# Fitting a nanobody to a helical face of mixed chemistry

A helix that displays leucines beside glutamines, threonine and charged residues poses a chemical problem: a binder has to cover the greasy patches without leaving polar groups buried and unpartnered. The target here, a nucleotidyltransferase substrate binding protein from Bacteroidota, presents such a face near the end of its chain. All structures and binding outcomes below are computed predictions, not measurements.

Target sequence: MENEDIRWVQRFNNFNKALNSLGVAIEEFREDENDEIVKVGMIKFFEMTYELAWNTMKDYYENQGETGIQGSKDAIKLSFTRGLITDAQKWFDMVDSRKLSVHTYDEDTANEVAKDIVDTYYNLFIQLQTRLQLEKLSS

Starting nanobody: EVQLVESGGGLVQAGGSLRLFCAASGFIASSYNMAWLRQAPGKRREWVALIYSDGETAYADSVKDRFTISRDNAKNTVSLQMNSLKPEDTAIYFCARVYAARGALWGQGTQVTVSS

The two are predicted to dock like this:
């Protein structure tokens, strides 16, 4: 009852929906990695999932009384310092890939971002999901 | 059938050690993120340790440096080594396979009681 009213839990539910869509898109991409429509769609779901991920981190720590989280890098740094995530460098690499994702009209850029999503970033989102699910289960 | 069975609980004196085991059947434990949680009477359930499928681990602050989660892939088990036990560690301990979206697969739990 009280957990449903908590902002970070509501944001986490939306993160879960976006991550599920990204997972489906990755499966479609693996079936035909040369399909540009599928690739761009997967990158779009990555962008959505990324925005929800760091905003969930922010909401989680604001619920604990933190102030001054001014963007994704702040949320990632705090999450690493407090143990919500375990690999800060890979999350910072993801910040860079998120910036690159607006240039996916360039085929080399789109291929690089797509590969990193499949090989690295999807797992980072799954690990965050697991860690936050444990916080939710600890009610 | 998919199942988790905890064992190794018991009564131990403060400062002592205990090792819990979680036997997984019906799935490969190393393919999933696995956790230990605990619940004391009248308290909220809390997570204590997590092992990711890639082998990375995380711990709650209250047990950090005292508890160690590990797995034995050959036996398909997850273990929790608990050292320097305190009366506050008294709880039912649950092994869980954490699902991506909707909760967890739970075991039945094993009681740990730490006497002062």
């Amino acid at each position: 009852m009280e957990n449903e009213d908590i902002r970070w839990v509501q944001r986490f539910n939306n993160f879960n929906k976006a991550l599920n869509s990204l997972g489906v898109a990755i499966e479609e991409f693996r079936e035909d990695e040369n399909d540009e429509i599928v690739k761009v769609g997967m990158i779009k779901f990555f962008e959505m999932t990324y925005e929800l991920a760091w905003n969930t981190m922010k909401d989680y720590y604001e619920n604990q009384g933190e102030t001054g989280i001014q963007g994704s890098k702040d949320a990632i740094k705090l999450s690493f310092t407090r143990g919500l995530i375990t690999d800060a460098q890979k999350w910072f690499d993801m910040v860079d890939s998120r910036k690159l994702s607006v240039h996916t009209y360039d085929e080399d850029t789109a291929n690089e971002v797509a590969k990193d999503i499949v090989d690295t970033y999807y797992n980072l989102f799954i690990q965050l999901q697991t860690r936050l699910q444990l916080e939710k289960l600890s009610s | 059938e998919v199942q988790l069975v905890e064992s190794g609980g018991g009564l131990v004196q403060a400062g002592g050690s205990l090792r819990l085991f979680c036997a997984a059947s019906g799935f490969i434990a190393s393919s999933y993120n696995m956790a230990w949680l605990r619940q004391a009477p009248g308290k909220r359930r809390e997570w204590v340790a997590l092992i990711y499928s890639d082998g990375e681990t995380a711990y709650a602050d209250s047990v950090k440096d005292r508890f160690t989660i590990s797995r034995d892939n050959a036996k398909n088990t997850v273990s929790l080594q608990m050292n320097s036990l305190k009366p506050e560690d008294t709880a039912i301990y649950f092994c869980a396979r954490v699902y991506a979206a909707r909760g967890a697969l739970w075991g039945q739990g094993t009681q740990v009681t730490v006497s002062s």

Residues are numbered sequentially along each chain, not by an antibody convention. At the outset, the binder's Asn33, Tyr52 and Asp54 hydrogen-bond to the target's Thr130 and Gln127. Its Ala35, Trp47, Leu50 and Val98 surround the target's Leu134, while Trp106 rests on Leu137. Each mutant alters the binder and is compared with the running best.

## 1. Ala104→Val

Once Ala104→Val is considered, binding is expected to increase greatly over the starting design. In CDR3, alanine only grazes the target's Leu137, whereas valine packs against it, probably burying more hydrophobic surface. The binder's Arg44 also gains a hydrogen bond to the target's Ser139 backbone. This mutant becomes the running best.

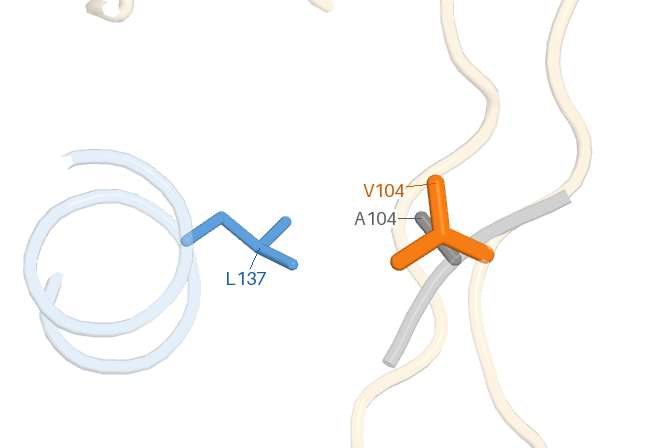
Ala104→Val beside the target's Leu137, with the old side chain gray, the new one orange and target residues blue. Dashes in these pictures mark polar contacts in a single prediction; a bond that most other predictions lack is treated as absent in the text.

## 2. Glu56→Lys

Predicted binding after Glu56→Lys is improved. The CDR2 glutamate merely brushes the target's Thr86, but lysine forms a salt bridge with neighboring Asp87. A positive charge likely suits this acidic spot better than a negative one. Lys56 is carried forward.

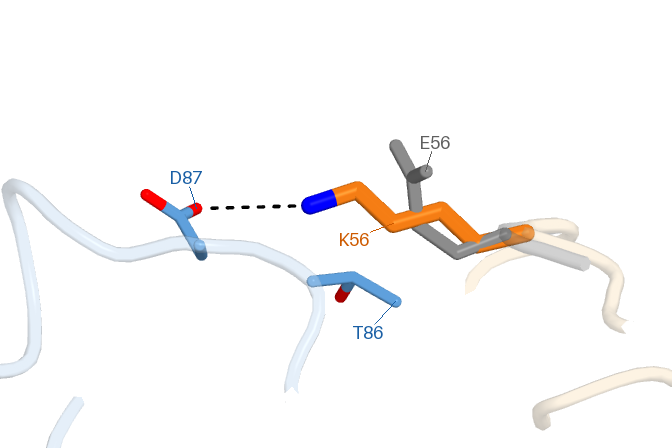
Glu56→Lys with the target's Thr86 and Asp87.

## 3. Ala100→Pro

The Ala100→Pro mutant's affinity is estimated to be close to that of the running best. Alanine in CDR3 lies against the target's Gln129, and proline touches both Gln129 and Gln133. The broader contact brings no evident benefit, so alanine stays.

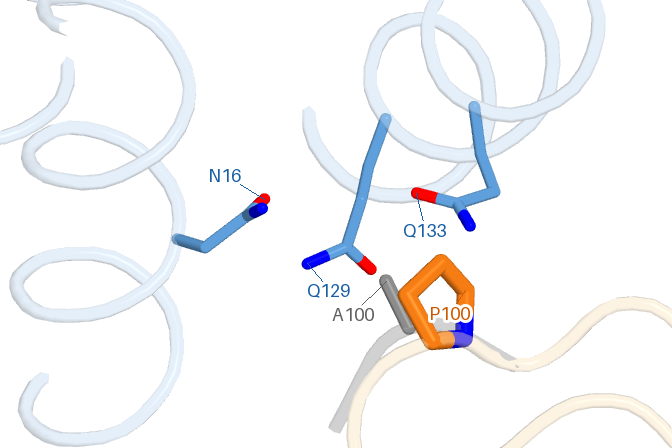
Ala100→Pro with the target's Asn16, Gln129 and Gln133.

## 4. Leu50→Ala

The model says Leu50→Ala leaves the interface about as strong as before. The CDR2 leucine packs against the target's Thr130, Arg131 and Leu134, while alanine just skims Leu134. The binder's Tyr52 now leans on Thr130, which may compensate. Leucine is retained.

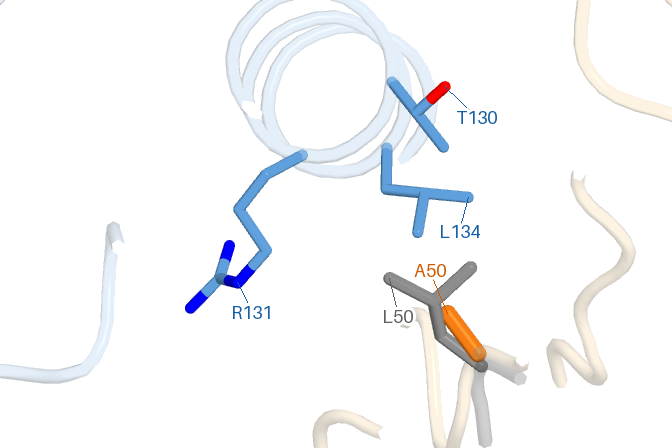
Leu50→Ala with the target's Thr130, Arg131 and Leu134.

## 5. Ala58→Asn/Val98→Ile/Arg102→Ala

With Ala58→Asn/Val98→Ile/Arg102→Ala, binding is expected to stay level with the running best. Asn58 gives CDR2 a new hydrogen bond to the target's Gly83 backbone. In CDR3, Ile98 covers Thr130, Gln133 and Leu134 as valine does, and position 102 makes no lasting contact either way. Individual effects could be small or could cancel, and none of the changes is kept.

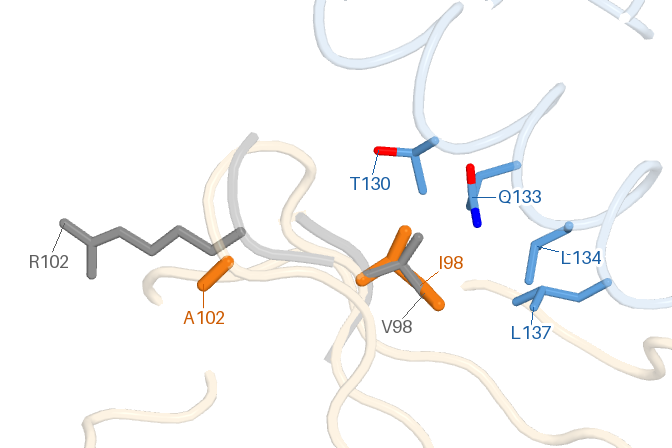
Val98→Ile and Arg102→Ala with the target's Thr130, Gln133, Leu134 and Leu137.

## 6. Tyr52→Ile

Predicted binding after Tyr52→Ile is sharply reduced. Tyrosine in CDR2 lies against the target's Gln127, and with isoleucine the binder cannot be placed reliably. A shorter, branched side chain may be a poor substitute for the flat ring. Tyrosine stays.

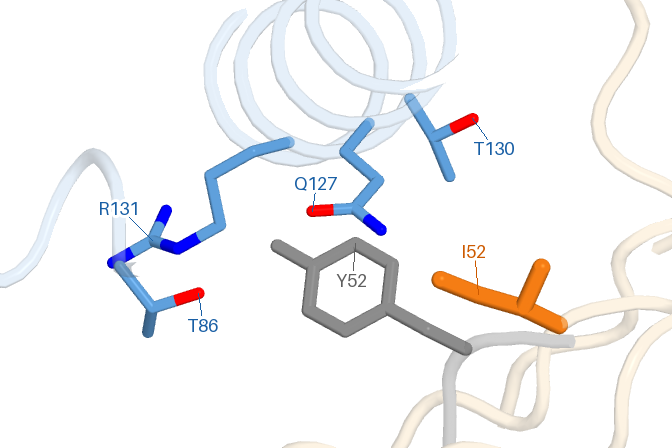
Tyr52→Ile with the target's Thr86, Gln127, Thr130 and Arg131.

## 7. Leu50→Ser/Asp54→Tyr/Ala101→Thr

The affinity of Leu50→Ser/Asp54→Tyr/Ala101→Thr is estimated to be far below that of the running best, and no dependable complex emerges. The changes replace the binder's Leu50 beside the target's Leu134, the Asp54 that hydrogen-bonds to Gln127, and an alanine that grazes Gln129. No single change can be blamed, and all are dropped.

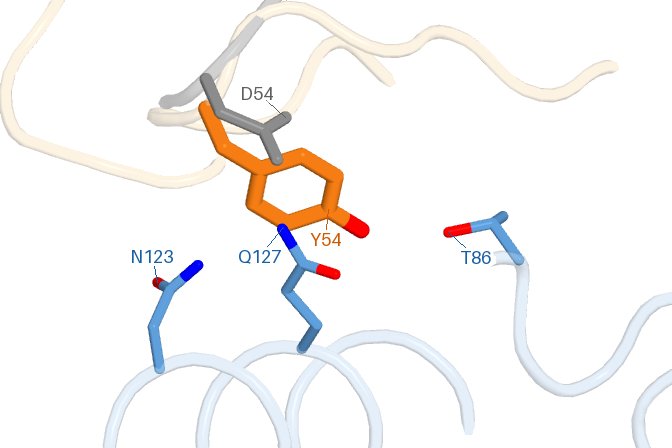
Asp54→Tyr, with the mutant laid onto the earlier design's pose, near the target's Thr86, Asn123 and Gln127.

## 8. Leu50→Gln/Asp54→Gln/Ala101→Gly

The model says Leu50→Gln/Asp54→Gln/Ala101→Gly greatly weakens the interface, again leaving the binder's placement uncertain. Like the previous mutant, this one puts a polar group near the target's Leu134 and removes the aspartate that partners Gln127. Either could be costly, as could a more flexible CDR3. The running best stands.

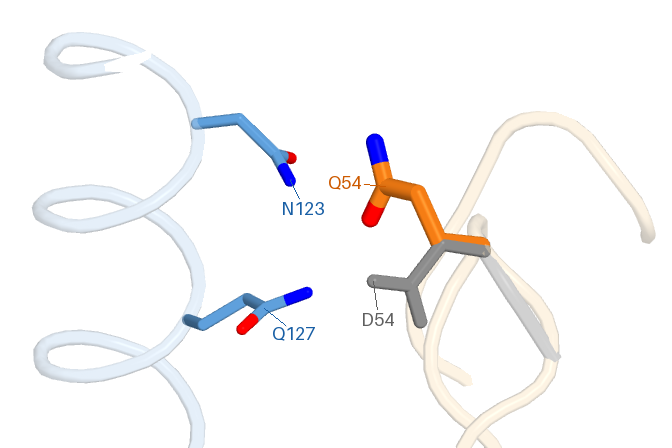
Asp54→Gln, with the mutant laid onto the earlier design's pose, near the target's Asn123 and Gln127.

## 9. Asn33→Leu

Once Asn33→Leu is considered, binding is expected to fall steeply. The CDR1 asparagine both packs against and hydrogen-bonds to the target's Thr130. Leucine touches Thr130 and Arg131 but cannot make that bond. The binder's Leu50 also loses Thr130, and Asp54 loses its bond to Gln127, suggesting that asparagine helps align its neighbors. Asn33 is retained.

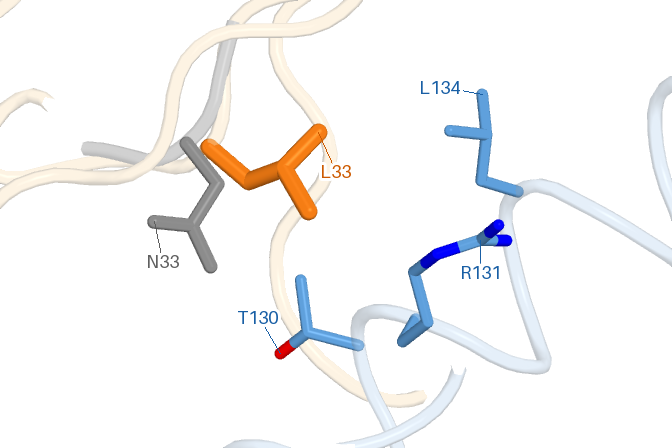
Asn33→Leu, with the old binder laid onto the new pose, near the target's Thr130, Arg131 and Leu134.

## 10. Tyr99→Ala/Ala100→Pro/Arg102→Ala

Predicted binding after Tyr99→Ala/Ala100→Pro/Arg102→Ala is improved. Tyr99 has no lasting target contact, whereas alanine lightly touches Ile126, Gln129 and Thr130. Position 100 trades Gln129 for hydrophobic Ile126, and position 102 remains unengaged. Elsewhere, the binder's Leu37 gains packing on Leu134, and Val104 on Gln133.

CDR3 seems to settle differently against the helix. Proline alone made little difference earlier, so the credit goes to the combination, which becomes the running best.

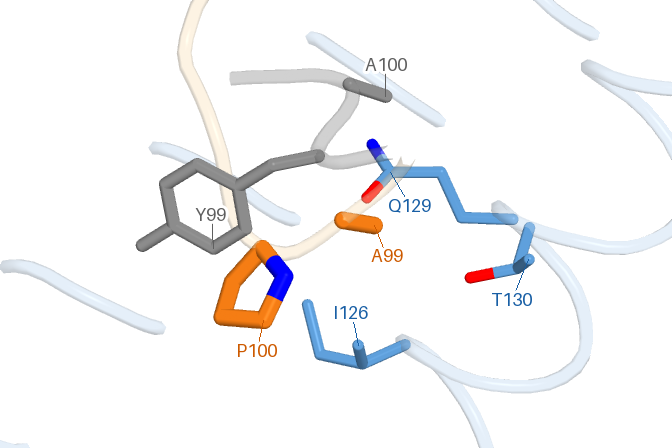
Tyr99→Ala and Ala100→Pro, with the old binder laid onto the new pose, near the target's Ile126, Gln129 and Thr130.

## 11. Ala99→Leu

The Ala99→Leu mutant's affinity is estimated to be lower than that of the running best. Leucine loses alanine's light touch on the target's Ile126, Gln129 and Thr130, and the binder's Val104 leaves Gln133. Since tyrosine also fails to engage from here, a small residue may let the loop sit closer. Alanine stays.

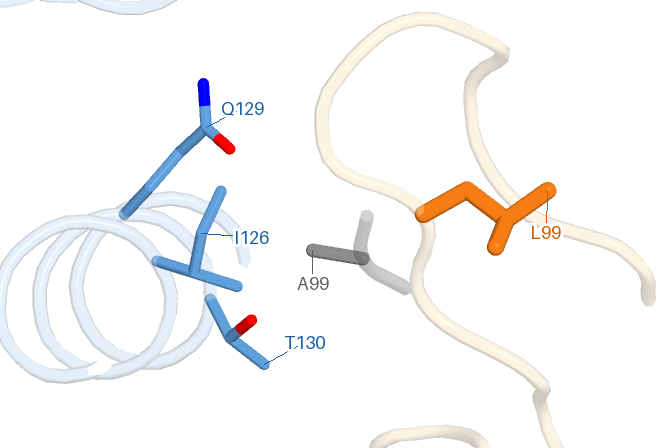
Ala99→Leu with the target's Ile126, Gln129 and Thr130.

## 12. Asn33→Asp/Leu50→Gln/Val104→Gln

The model says Asn33→Asp/Leu50→Gln/Val104→Gln severely weakens the interface, and it offers no trustworthy arrangement. The partner of the target's Thr130 becomes charged, while the hydrophobic side chains against Leu134 and Gln133 become polar. Shielding these groups from water may be costly, though their effects cannot be separated. None is kept.

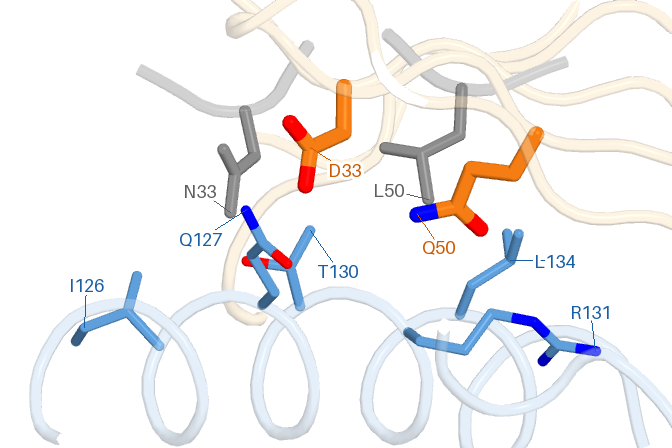
Asn33→Asp and Leu50→Gln with the target's Ile126, Gln127, Thr130, Arg131 and Leu134.

## 13. Leu50→Phe

With Leu50→Phe, binding is expected to drop far below the running best. Leucine now lies on the target's Thr130 and Leu134, whereas phenylalanine lies on Arg131 and Leu134. The binder's Ala35 and Leu37 both lose Leu134. Given that alanine was tolerated earlier, excess bulk is the likely problem. Leucine stays.

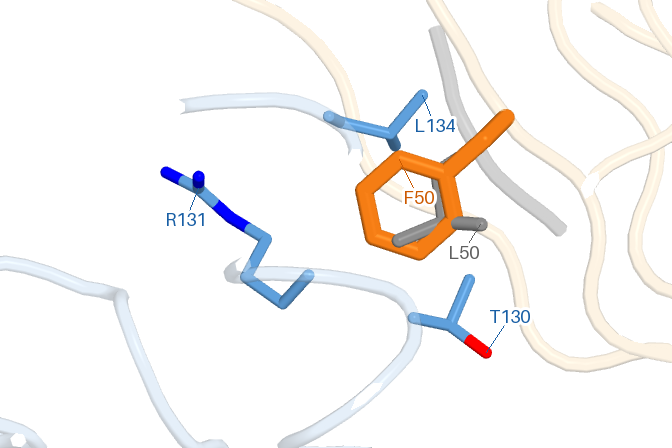
Leu50→Phe with the target's Thr130, Arg131 and Leu134.

## 14. Tyr52→Trp

Predicted binding after Tyr52→Trp is greatly reduced. Tryptophan keeps tyrosine's contact with the target's Gln127 and adds Thr130, but the binder's Leu37 loses Leu134 and Pro100 loses Ile126. Together with the isoleucine result, this suggests that the position needs tyrosine's particular size and shape. The change is dropped.

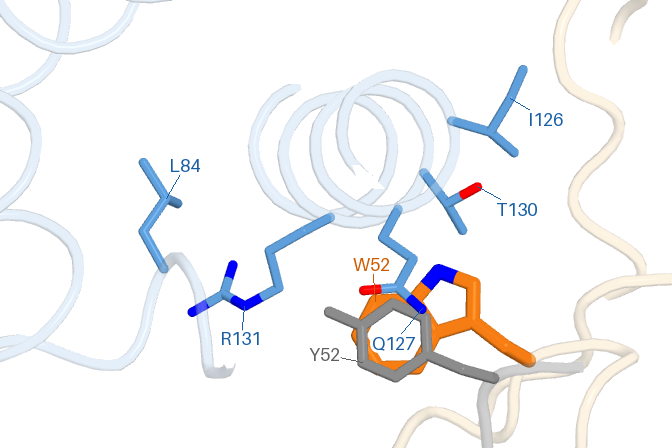
Tyr52→Trp with the target's Leu84, Ile126, Gln127, Thr130 and Arg131.

## 15. Val98→Thr

The Val98→Thr mutant's affinity is estimated to be lower than that of the running best. Valine packs against the target's Thr130 and Gln133. Threonine keeps Thr130 and hydrogen-bonds to it, but Gln133 loses contact with both this residue and the binder's Val104. The bond apparently does not repay the lost packing, so valine stays.

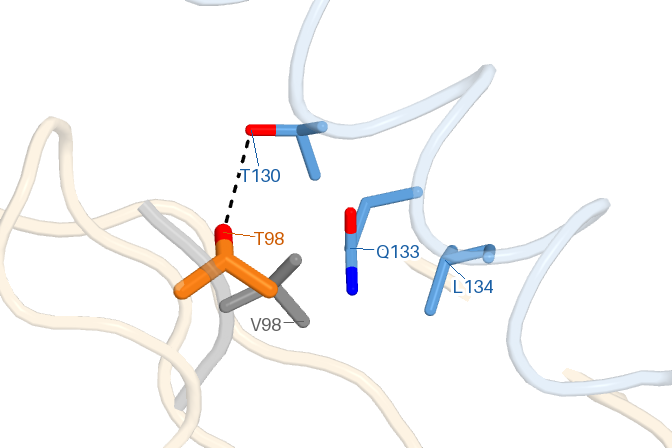
Val98→Thr with the target's Thr130, Gln133 and Leu134.

## What this target wants from a binder

The best design overall is mutant 10, carrying Glu56→Lys/Tyr99→Ala/Ala100→Pro/Arg102→Ala/Val104→Val's parent change from the first mutant, Ala104→Val. It is predicted to bind far better than the start, with a confidently modelled interface.

Final nanobody: EVQLVESGGGLVQAGGSLRLFCAASGFIASSYNMAWLRQAPGKRREWVALIYSDGKTAYADSVKDRFTISRDNAKNTVSLQMNSLKPEDTAIYFCARVAPAAGVLWGQGTQVTVSS

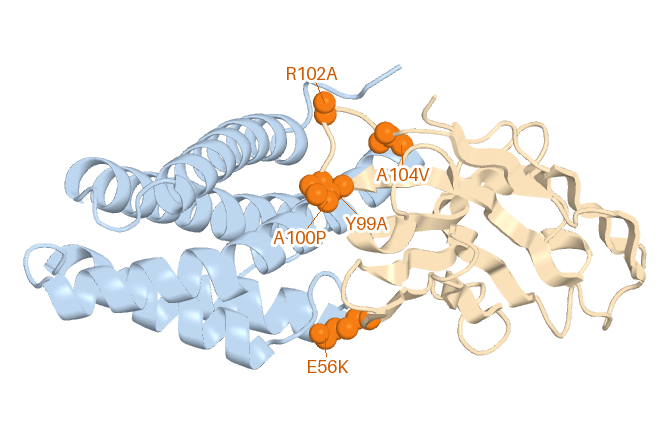
The whole final complex, with the target pale blue, the binder pale orange and side chains that differ from the start as orange spheres.

The predictions favor hydrophobic cover for the target's Leu134 and Leu137, supplied by the binder's Ala35, Leu37, Trp47, Leu50 and Trp106. Framework residues Arg44, Arg45 and Trp47 also hydrogen-bond to the end of the target chain, although no mutant tests them.

On the polar side, they favor Asn33 bonded to Thr130, Tyr52 against Gln127 and a positive Lys56 facing Asp87. Asp54 also bonds to Gln127 but is never changed alone. In CDR3, they favor compact nonpolar residues: Val98 and Val104 against Gln133, and a small Ala99 alongside Pro100, which covers Ile126.

The predictions argue against extra bulk at binder positions 50, 52 and 99, isoleucine at 52, leucine at 33 and threonine at 98. Mutants with a polar residue at 50 also fare badly, though always alongside other changes. A new contact appears to help only when the surrounding packing survives.